The target is a FeoA family protein from Candidatus Colimorpha enterica.

Target sequence: MTRKMSELKPGQSGRVTELHNTGDIRRRLLDLGFTPGSVVRCIGKSPLGDPTAFSVKGTVIAVRRADSEKITVAAEERKDNYR

Starting antibody Fv, numbered sequentially along each chain: VH: EVQLQQSGPELVKPGASVKMSCKASGYAFDFQEMHWNKQSHGKSLEWIGYIIPIYDETGYNHKFKGKATLTVDKSSSTAYMDVRTLTSEDSAVYYCGRTVVFYIKYWGQGTTLTVSS VL: DVLMTQTPLSLPVSLGDQASISCRSSQTLLHSNGNHSLEWYLQKPGQSPKLLIYKASNLESGVPDRFSGSGSGTDFTLKISRVEAEDLGVYYCFQGFQIPHTFGGGTKLEIK

Predicted structure:
């Protein structure tokens, strides 16, 4: 069950499976921990509709849809308390 | 810990330009919005614009387009604002501000710009 | 541009009083996701602004719970249930809904 990271809604998490990004953006996403096996969480969308904020390894960044749609995740369902 | 450290006060003459800096801590700088705001003495804040370093994307308040230029050096996690053709109306405290989830959470300490002959 | 109108401009209080500050936008700040792009900041004398409330009603981490934000659409309110000396300064509302982003004119909370 893989999906695009861009499809995660606020509060949802996924485990990174593949990155199809290229160039400098790929390098920086990998450096920040968007690596296969890492858990990412969707935090919220910009008031303007793009970009979306994601959390990985305790860091929150804004990623445009054009880049988040190139990252695949295995969706995770959790029964914990989101805030 | 200091999240944003701005460059020191500037005293400049009319007609000159000034470039002030805002150094960010942490290693997510290039994927976060950096905003700039102006506060003239005794007045409210005015939003100048933003930059997102990884996308080389800027947006400006129309009042400052052509007056202020926002740039970054990603390797040093430093944002810059260049203000040109200075007049006394540009005398103000300038703040950088860093977003978390699309609202400005962290503010620099401010850079005081005084334009005087 | 979205005009942000704050009232009152000056709010003299005694310590322990309740305080209420109004912010009105010239157009709705409501996103399609149901959130409002409205922040409240406090600027104490000689300091940079500090975030108190985000998205109209969410209390920023470390901000005392005597602060609360409410409102929707175009009308927003910041309330302080019991004013303390450290709350004195100028309060600004801010919209990040559209460019250019704009601040209210400020409300100075000061001792009578």
């Amino acid at each position: 069950m893989t999906r695009k990271m861009s499809e995660l809604k606020p509060g949802q998490s996924g485990r990174v499976t593949e990155l199809h990004n290229t160039g400098d953006i790929r390098r920086r996403l990998l450096d920040l921990g968007f690596t296969p096996g890492s858990v990412v969480r969707c935090i919220g969308k910009s008031p303007l509709g793009d970009p979306t904020a994601f959390s990985v390894k305790g860091t929150v960044i804004a990623v445009r849809r054009a880049d988040s749609e190139k990252i695949t995740v295995a969706a995770e369902e959790r029964k914990d308390n989101y805030r | 810990e200091v999240q944003l450290q701005q460059s020191g006060p500037e005293l400049v003459k009319p007609g000159a330009s000034v470039k002030m800096s805002c150094k960010a801590s942490g290693y997510a700088f290039d994927f976060q919005e950096m905003h700039w705001n102006k506060q003239s003495h005794g007045k409210s804040l005015e939003w100048i614009g933003y930059i997102i370093p990884i996308y080389d994307e800027t947006g400006y308040n129309h009042k400052f387009k052509g007056k202020a230029t926002l740039t970054v050096d990603k390797s040093s996690s430093t944002a810059y604002m260049d203000v040109r053709t200075l007049t006394s109306e540009d005398s103000a405290v300038y703040y950088c501000g860093r977003t978390v989830v699309f609202y400005i959470k962290y503010w620099g300490q401010g850079t005081t710009l005084t334009v005087s002959s | 541009d979205v005009l942000m109108t704050q009232t009152p401009l000056s709010l003299p209080v005694s310590l322990g009083d309740q305080a209420s500050i109004s912010c009105r936008s010239s157009q709705t700040l409501l996103h399609s996701n149901g959130n409002h792009s409205l922040e409240w900041y406090l600027q104490k004398p000689g300091q940079s602004p500090k975030l108190l409330i985000y998205k109209a009603s969410n209390l920023e981490s470390g901000v005392p719970d005597r602060f609360s934000g409410s409102g929707s659409g175009t009308d927003f309110t910041l309330k302080i249930s019991r004013v303390e000396a450290e709350d004195l300064g100028v309060y600004y509302c801010f919209q990040g809904f559209q460019i250019p982003h704009t601040f209210g004119g400020g409300t100075k909370l000061e001792i009578k």

All structures and binding effects described here are computational predictions, and none has been measured experimentally.

The first mutant carries light I99P, and the modelled interface is essentially unchanged. This CDR-L3 position makes no steady contact with the target as either isoleucine or proline, which may explain why a ring that restricts the backbone is tolerated. The starting design remains the parent sequence.

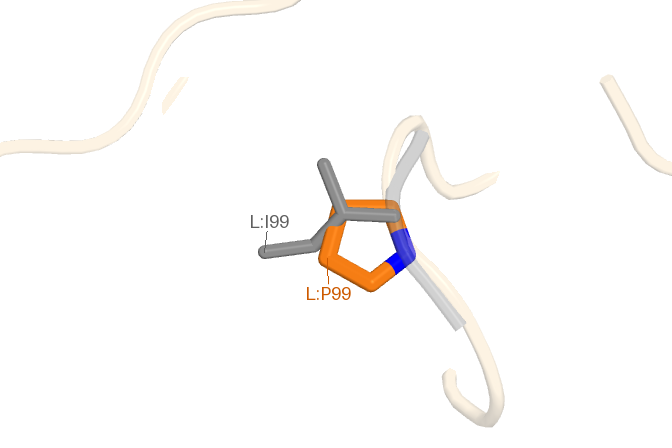
Light I99P, with the old side chain in gray and the new one in orange; target residues, blue in these close-ups, are too distant to appear here. Here and below, any dashes link polar atoms that lie close in one sampled model; the text goes by what most predictions agree on, which may be fewer bonds.

With light E60D, the modelled interface again holds level. The mutation shortens an acidic side chain in CDR-L2 while keeping its charge, and neither form engages the target consistently. Elsewhere, heavy I52 comes to rest against target P51, but without apparent benefit, and the mutation is not retained.

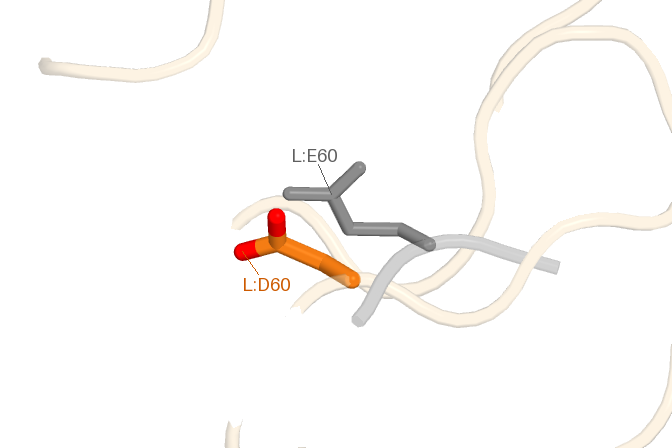
Light E60D, with no target residue near enough to be drawn.

Light S37Y and light F97L together improve the modelled interface. In CDR-L1, the tyrosine lies against target P47, as the serine did. In CDR-L3, the phenylalanine only grazed target L48, and the leucine grazes both P47 and L48. An aromatic ring offers a proline a much broader surface than serine can, so better packing is a plausible cause, although the pair does not separate the two contributions. Both mutations enter the parent sequence.

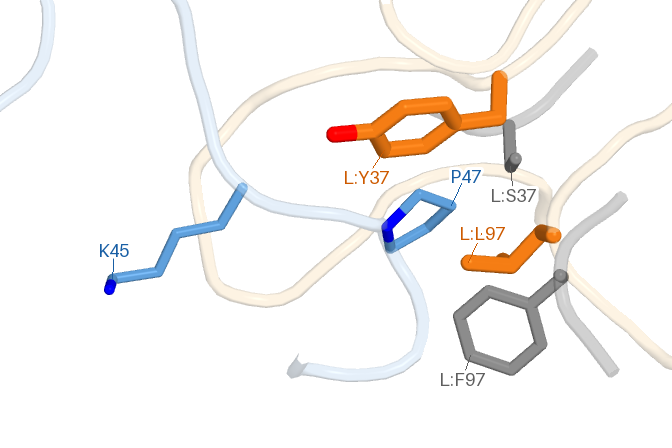
Light S37Y and light F97L beside target K45 and P47.

When heavy D30N is combined with heavy Y55D, the modelled interface deteriorates sharply. No reliable binding pose is predicted. In the parent sequence, heavy D30 in CDR-H1 packs against target R28 and forms a salt bridge with it, while heavy Y55 in CDR-H2 lies against target R64 and D67, hydrogen bonding to the backbone of the former and to the latter. Asparagine removes the charge from the salt bridge, and aspartate replaces a long aromatic side chain with a short acid that D67 could repel. Either change could contribute, and both are discarded.

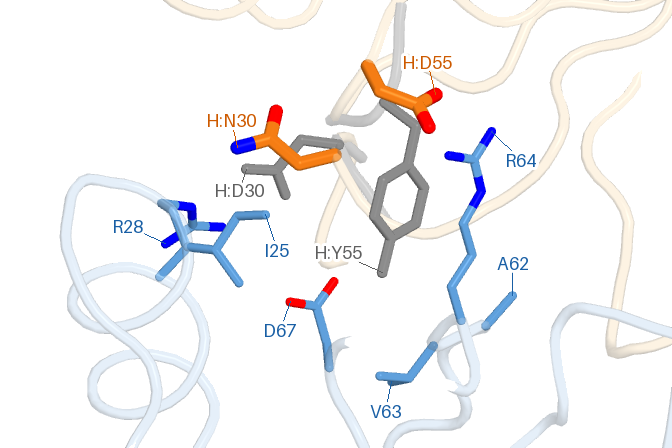
Heavy Y55D and heavy D30N laid onto the parent's pose, with target I25, R28, R64 and D67.

The mutant bearing heavy Y27F and light Y37R shows a large deterioration of the modelled interface. Heavy F27 in CDR-H1 preserves the backbone hydrogen bond to target R28 and adds packing against target L32, and light R37 still meets target P47. These contacts do not explain the loss. One possibility is that a flexible, charged arginine is a poor substitute for a ring against proline, but the missing hydroxyl at heavy 27 cannot be excluded.

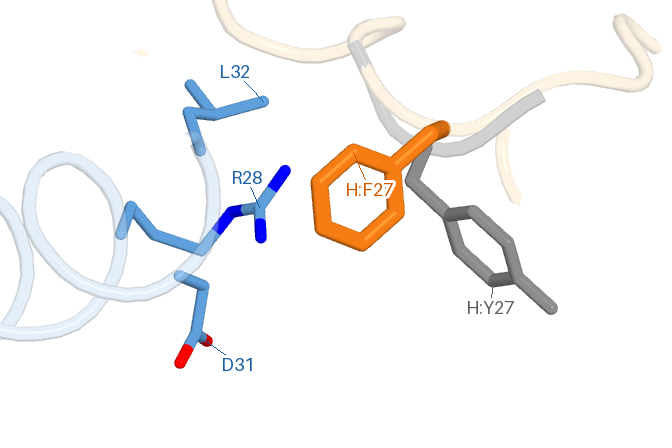
Heavy Y27F near target R28, D31 and L32.

Heavy Q32F with light Y37F also makes the modelled interface deteriorate severely, leaving no dependable pose. Heavy Q32 in CDR-H1 had hydrogen bonded to the backbone of target V60, which a phenylalanine side chain cannot do. At light 37, the ring that met target P47 survives and only its hydroxyl is lost. The heavy mutation is the more drastic chemically and so the likelier cause, though it is not tested alone.

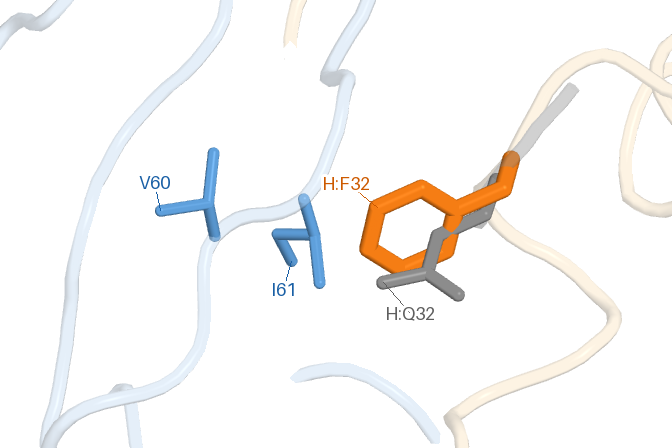
Heavy Q32F beside target V60 and I61.

On introducing heavy F102V and light L97W, the modelled interface deteriorates markedly. Heavy F102 in CDR-H3 fits against a broad patch formed by target K45, S46, P47, P51, T52, A53 and A62, of which valine reaches only S46 and P47. Light W97 now packs against P47, and heavy A28 against target L32, but these gains do not compensate. The shrunken CDR-H3 footprint probably accounts for much of the loss, although the bulky tryptophan may add to it.

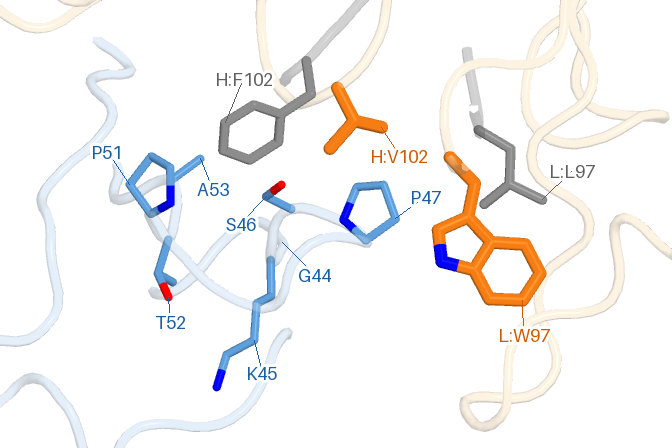
Heavy F102V and light L97W, with target K45, S46, P47, P51, T52 and A53.

Light Y37V on its own causes the modelled interface to deteriorate. Valine still contacts target P47, so the partner is the same, but a short branched side chain presumably covers the proline less well than a flat ring. Because nothing else is mutated, this result shows that the predictions prefer tyrosine here, and it stays in the parent sequence.

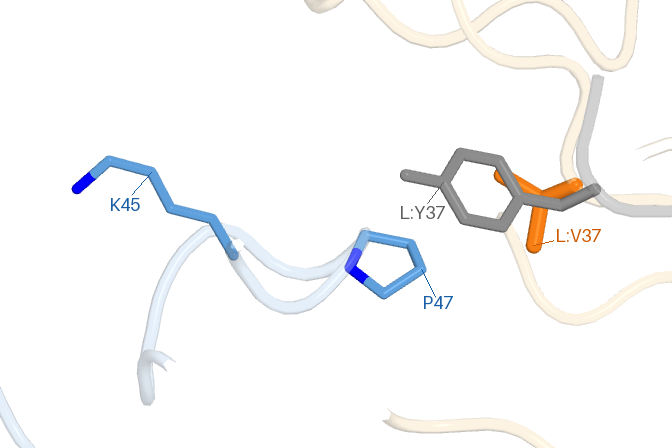
Light Y37V next to target K45 and P47.

A steep deterioration of the modelled interface follows heavy I54K. Both side chains at this CDR-H2 position pack against target I25, and heavy F31 now reaches I25 as well. The contact therefore persists while its chemistry changes. Lysine brings a positive charge to a hydrophobic helix residue with target R28 nearby, and the cost of partly burying that charge is a reasonable explanation.

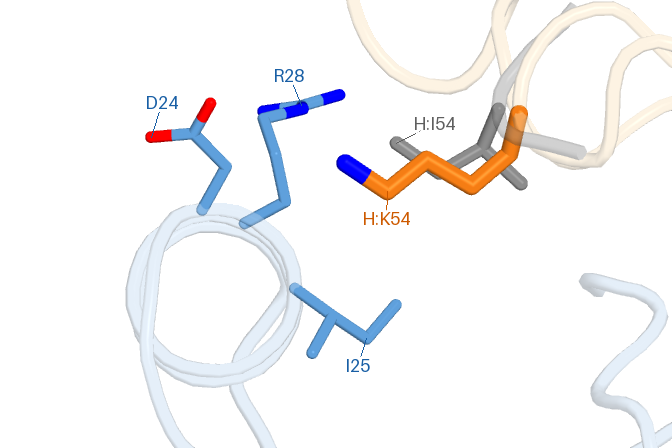
Heavy I54K beside target D24, I25 and R28.

The next mutant pairs heavy F31E with light Y37V, and the modelled interface deteriorates. Heavy F31 in CDR-H1 packs among target R28, L29, L32 and I61 and shares a backbone-to-backbone hydrogen bond with target A62. Glutamate keeps only the packing against L32 and I61, while light V37 remains on target P47.

The pose also shifts. Heavy D56 takes over from heavy D30 in the salt bridge to target R28, heavy I54 gains a backbone hydrogen bond to R28, and heavy Y55 meets target I25, whereas light H31 loses its packing and hydrogen bond at P47. An acid seems ill suited to this largely hydrophobic site, but Y37V is unfavorable by itself, so the share due to F31E is uncertain.

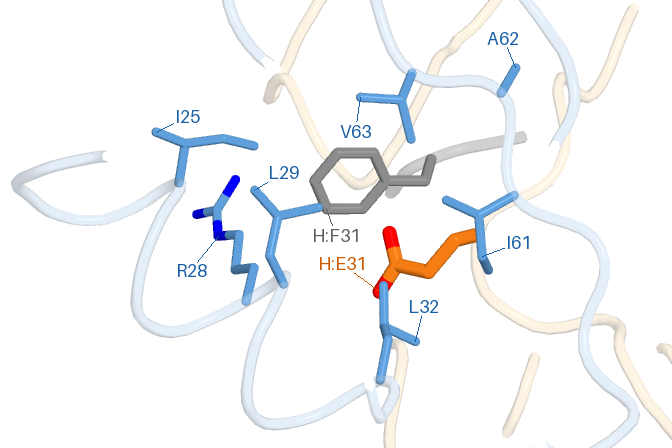
Heavy F31E among target R28, L29, L32, I61 and A62.

With heavy A28H and heavy Y55I, the modelled interface deteriorates greatly. No pose can be assigned with confidence. Heavy A28 in CDR-H1 lies at the fringe of target L32, T59 and I61, where a histidine may be too large. Isoleucine at heavy 55 cannot supply the tyrosine's side-chain hydrogen bonding around target R64 and D67. Both replacements of Y55 thus accompany loss of the pose, which suggests that it matters, although each comes with a second mutation.

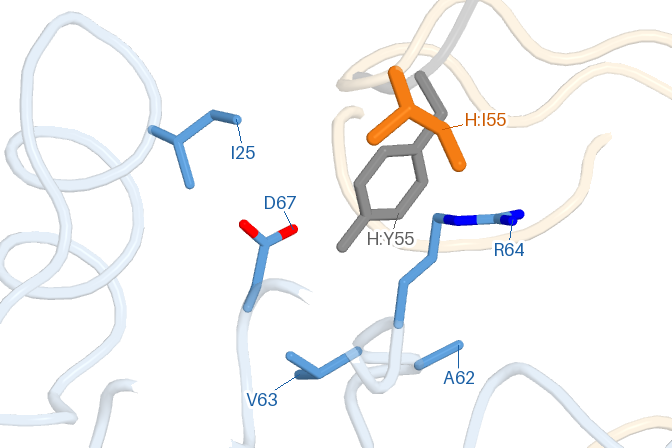
Heavy Y55I near target I25, R64 and D67.

Heavy F31Y adds only a hydroxyl, yet the modelled interface deteriorates strongly. The ring still packs against target R28, L29, L32 and I61, but the backbone hydrogen bond to target A62 disappears, and a new one from heavy Y27 to the backbone of target D31 does not make up for it. Glutamate at heavy 31 lost the same A62 bond. The site appears to fit phenylalanine closely, and a polar tip may keep the main chain from seating properly.

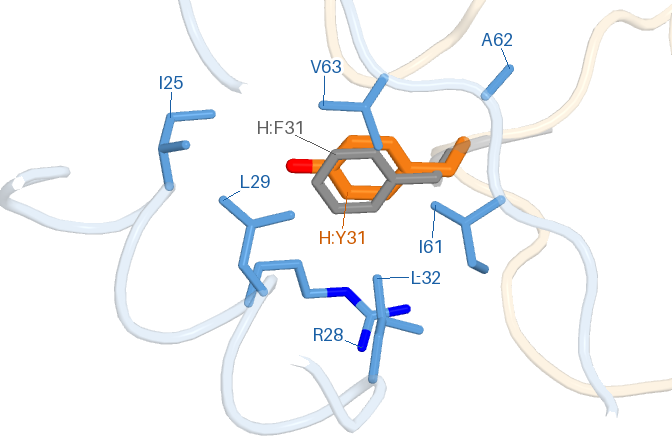
Heavy F31Y among target R28, L29, L32, I61 and A62.

Two CDR-H3 mutations, heavy V100W and heavy F102I, produce a large deterioration of the modelled interface. Tryptophan packs against target V60 just as valine did, and heavy V101 picks up target G44. Isoleucine at heavy 102, like valine before it, retains only target S46 and P47 from the phenylalanine's patch. The repeated pattern suggests that hydrophobicity alone is insufficient and that the reach of the ring is needed, though crowding by the tryptophan may also contribute.

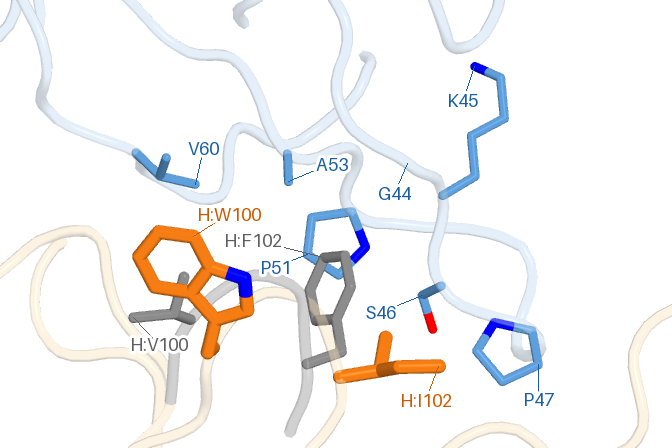
Heavy F102I and heavy V100W, with target S46, P47, P51, A53 and V60.

After heavy E33F, the modelled interface improves. The glutamate in CDR-H1 had no stable partner on the target, whereas phenylalanine packs against target P51 and A62, and heavy Y55 additionally meets target I25. The gain probably comes from replacing an unengaged charge with a nonpolar ring at the same patch that heavy F102 occupies. This mutant becomes the parent sequence.

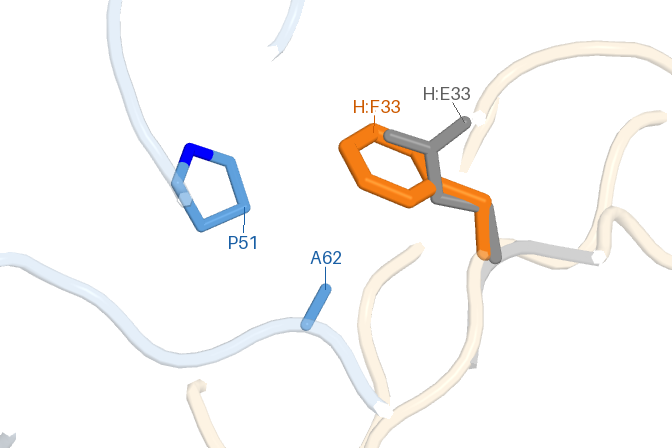
Heavy E33F beside target P51 and A62.

Heavy Q32N together with heavy V101A improves the modelled interface further. Asparagine keeps the hydrogen bond to the backbone of target V60 with a shorter side chain. In CDR-H3, alanine gives up the valine's packing against target I43 and only brushes I43, A53 and V60. Heavy Y27 loses its backbone hydrogen bond to target R28, heavy D30 its packing on R28, and heavy Y55 its contact with target I25. The contacts therefore do not explain the gain, though smaller side chains might let the loops settle with less strain. Both mutations are carried forward.

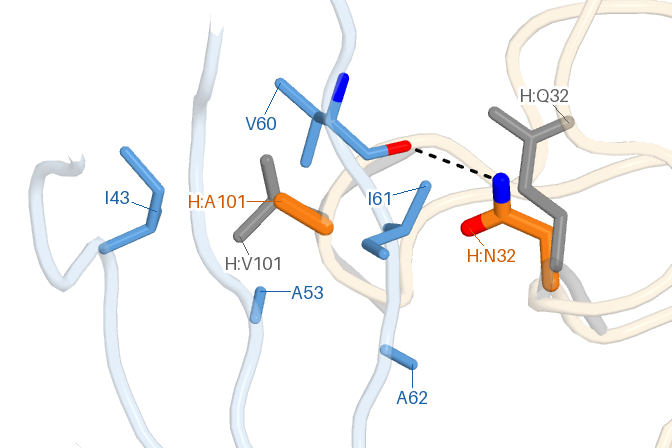
Heavy V101A and heavy Q32N near target I43, A53, V60 and I61.

With heavy A101N and light Y37L, the modelled interface deteriorates. Asparagine skims the same nonpolar target residues as alanine, I43, A53 and V60, whose side chains offer its amide no partner. Leucine stays on target P47 but, like valine, lacks a ring. Either mutation could be responsible, and new packing of heavy Y27 on target T59 and heavy Y50 on target L48 does not offset the loss.

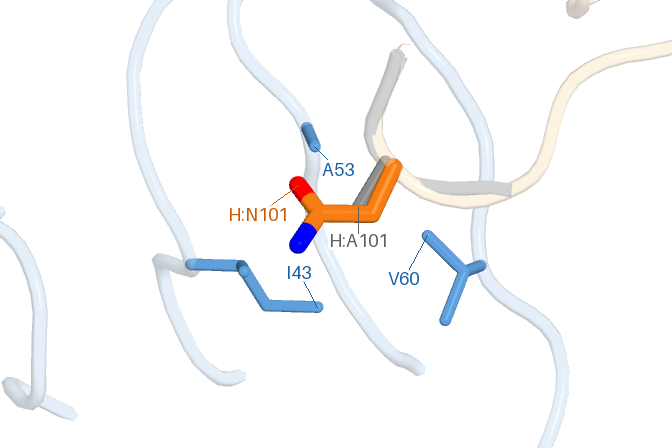
Heavy A101N near target I43, A53 and V60.

Heavy D30L and light L97Y leave the modelled interface much as it was. Leucine exchanges the salt bridge to target R28 for packing against that residue, light Y97 remains in marginal contact with target P47 and L48, and heavy F31 and Y55 both gain target I25. The salt bridge thus seems replaceable in this setting, which points indirectly to Y55D as the larger problem in the earlier D30N pair. The parent sequence is kept.

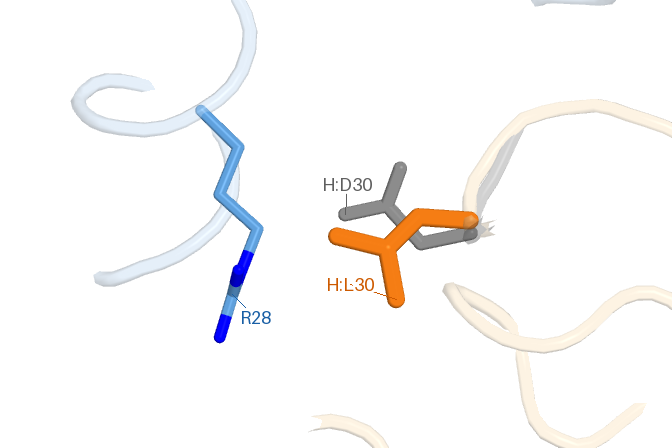
Heavy D30L beside target R28.

The best design overall carries heavy Q32N, E33F and V101A with light S37Y and F97L. Its modelled interface is confidently predicted and greatly improved over that of the starting design.

Final sequence: VH: EVQLQQSGPELVKPGASVKMSCKASGYAFDFNFMHWNKQSHGKSLEWIGYIIPIYDETGYNHKFKGKATLTVDKSSSTAYMDVRTLTSEDSAVYYCGRTVAFYIKYWGQGTTLTVSS VL: DVLMTQTPLSLPVSLGDQASISCRSSQTLLHSNGNHYLEWYLQKPGQSPKLLIYKASNLESGVPDRFSGSGSGTDFTLKISRVEAEDLGVYYCFQGLQIPHTFGGGTKLEIK

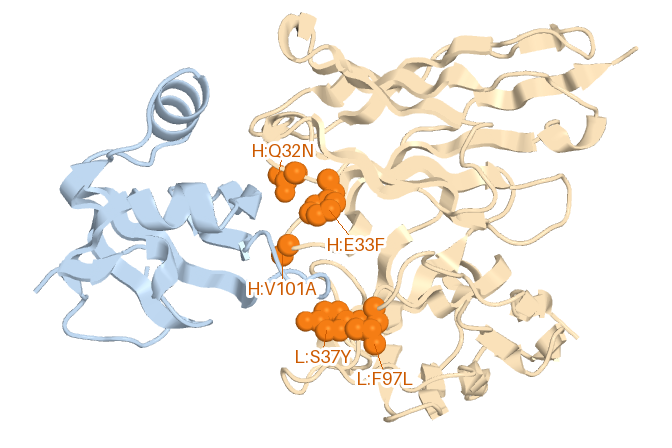
The whole final complex, with the target in pale blue, the binder in pale orange and the side chains that differ from the start as orange spheres.

Against this target, the predictions favor aromatic rings on its nonpolar patches. Heavy 31 prefers phenylalanine among target R28, L29, L32 and I61, with its backbone bonded to A62. Phenylalanine is also favored at heavy 102, spanning the target's K45 to A53 region and A62, and at heavy 33, against target P51. Light 37 does best as tyrosine on target P47, beside light H31, and heavy 54 as a hydrophobic isoleucine on target I25.

Around this core, the favored design places a short amide at heavy 32 for the backbone of target V60, a tyrosine at heavy 55 for target R64 and D67, and a small nonpolar residue at heavy 101. Heavy E57 and D30 pair with target R64 and R28, respectively, although the former is untested and the latter appears replaceable.

The clearest changes to avoid, each predicted in isolation, are a hydroxyl on heavy 31, a lysine at heavy 54 and a valine at light 37. Paired mutations also argue, less firmly, against aliphatic residues at heavy 102, replacing heavy Y55, and losing the hydrogen-bonding side chain at heavy 32.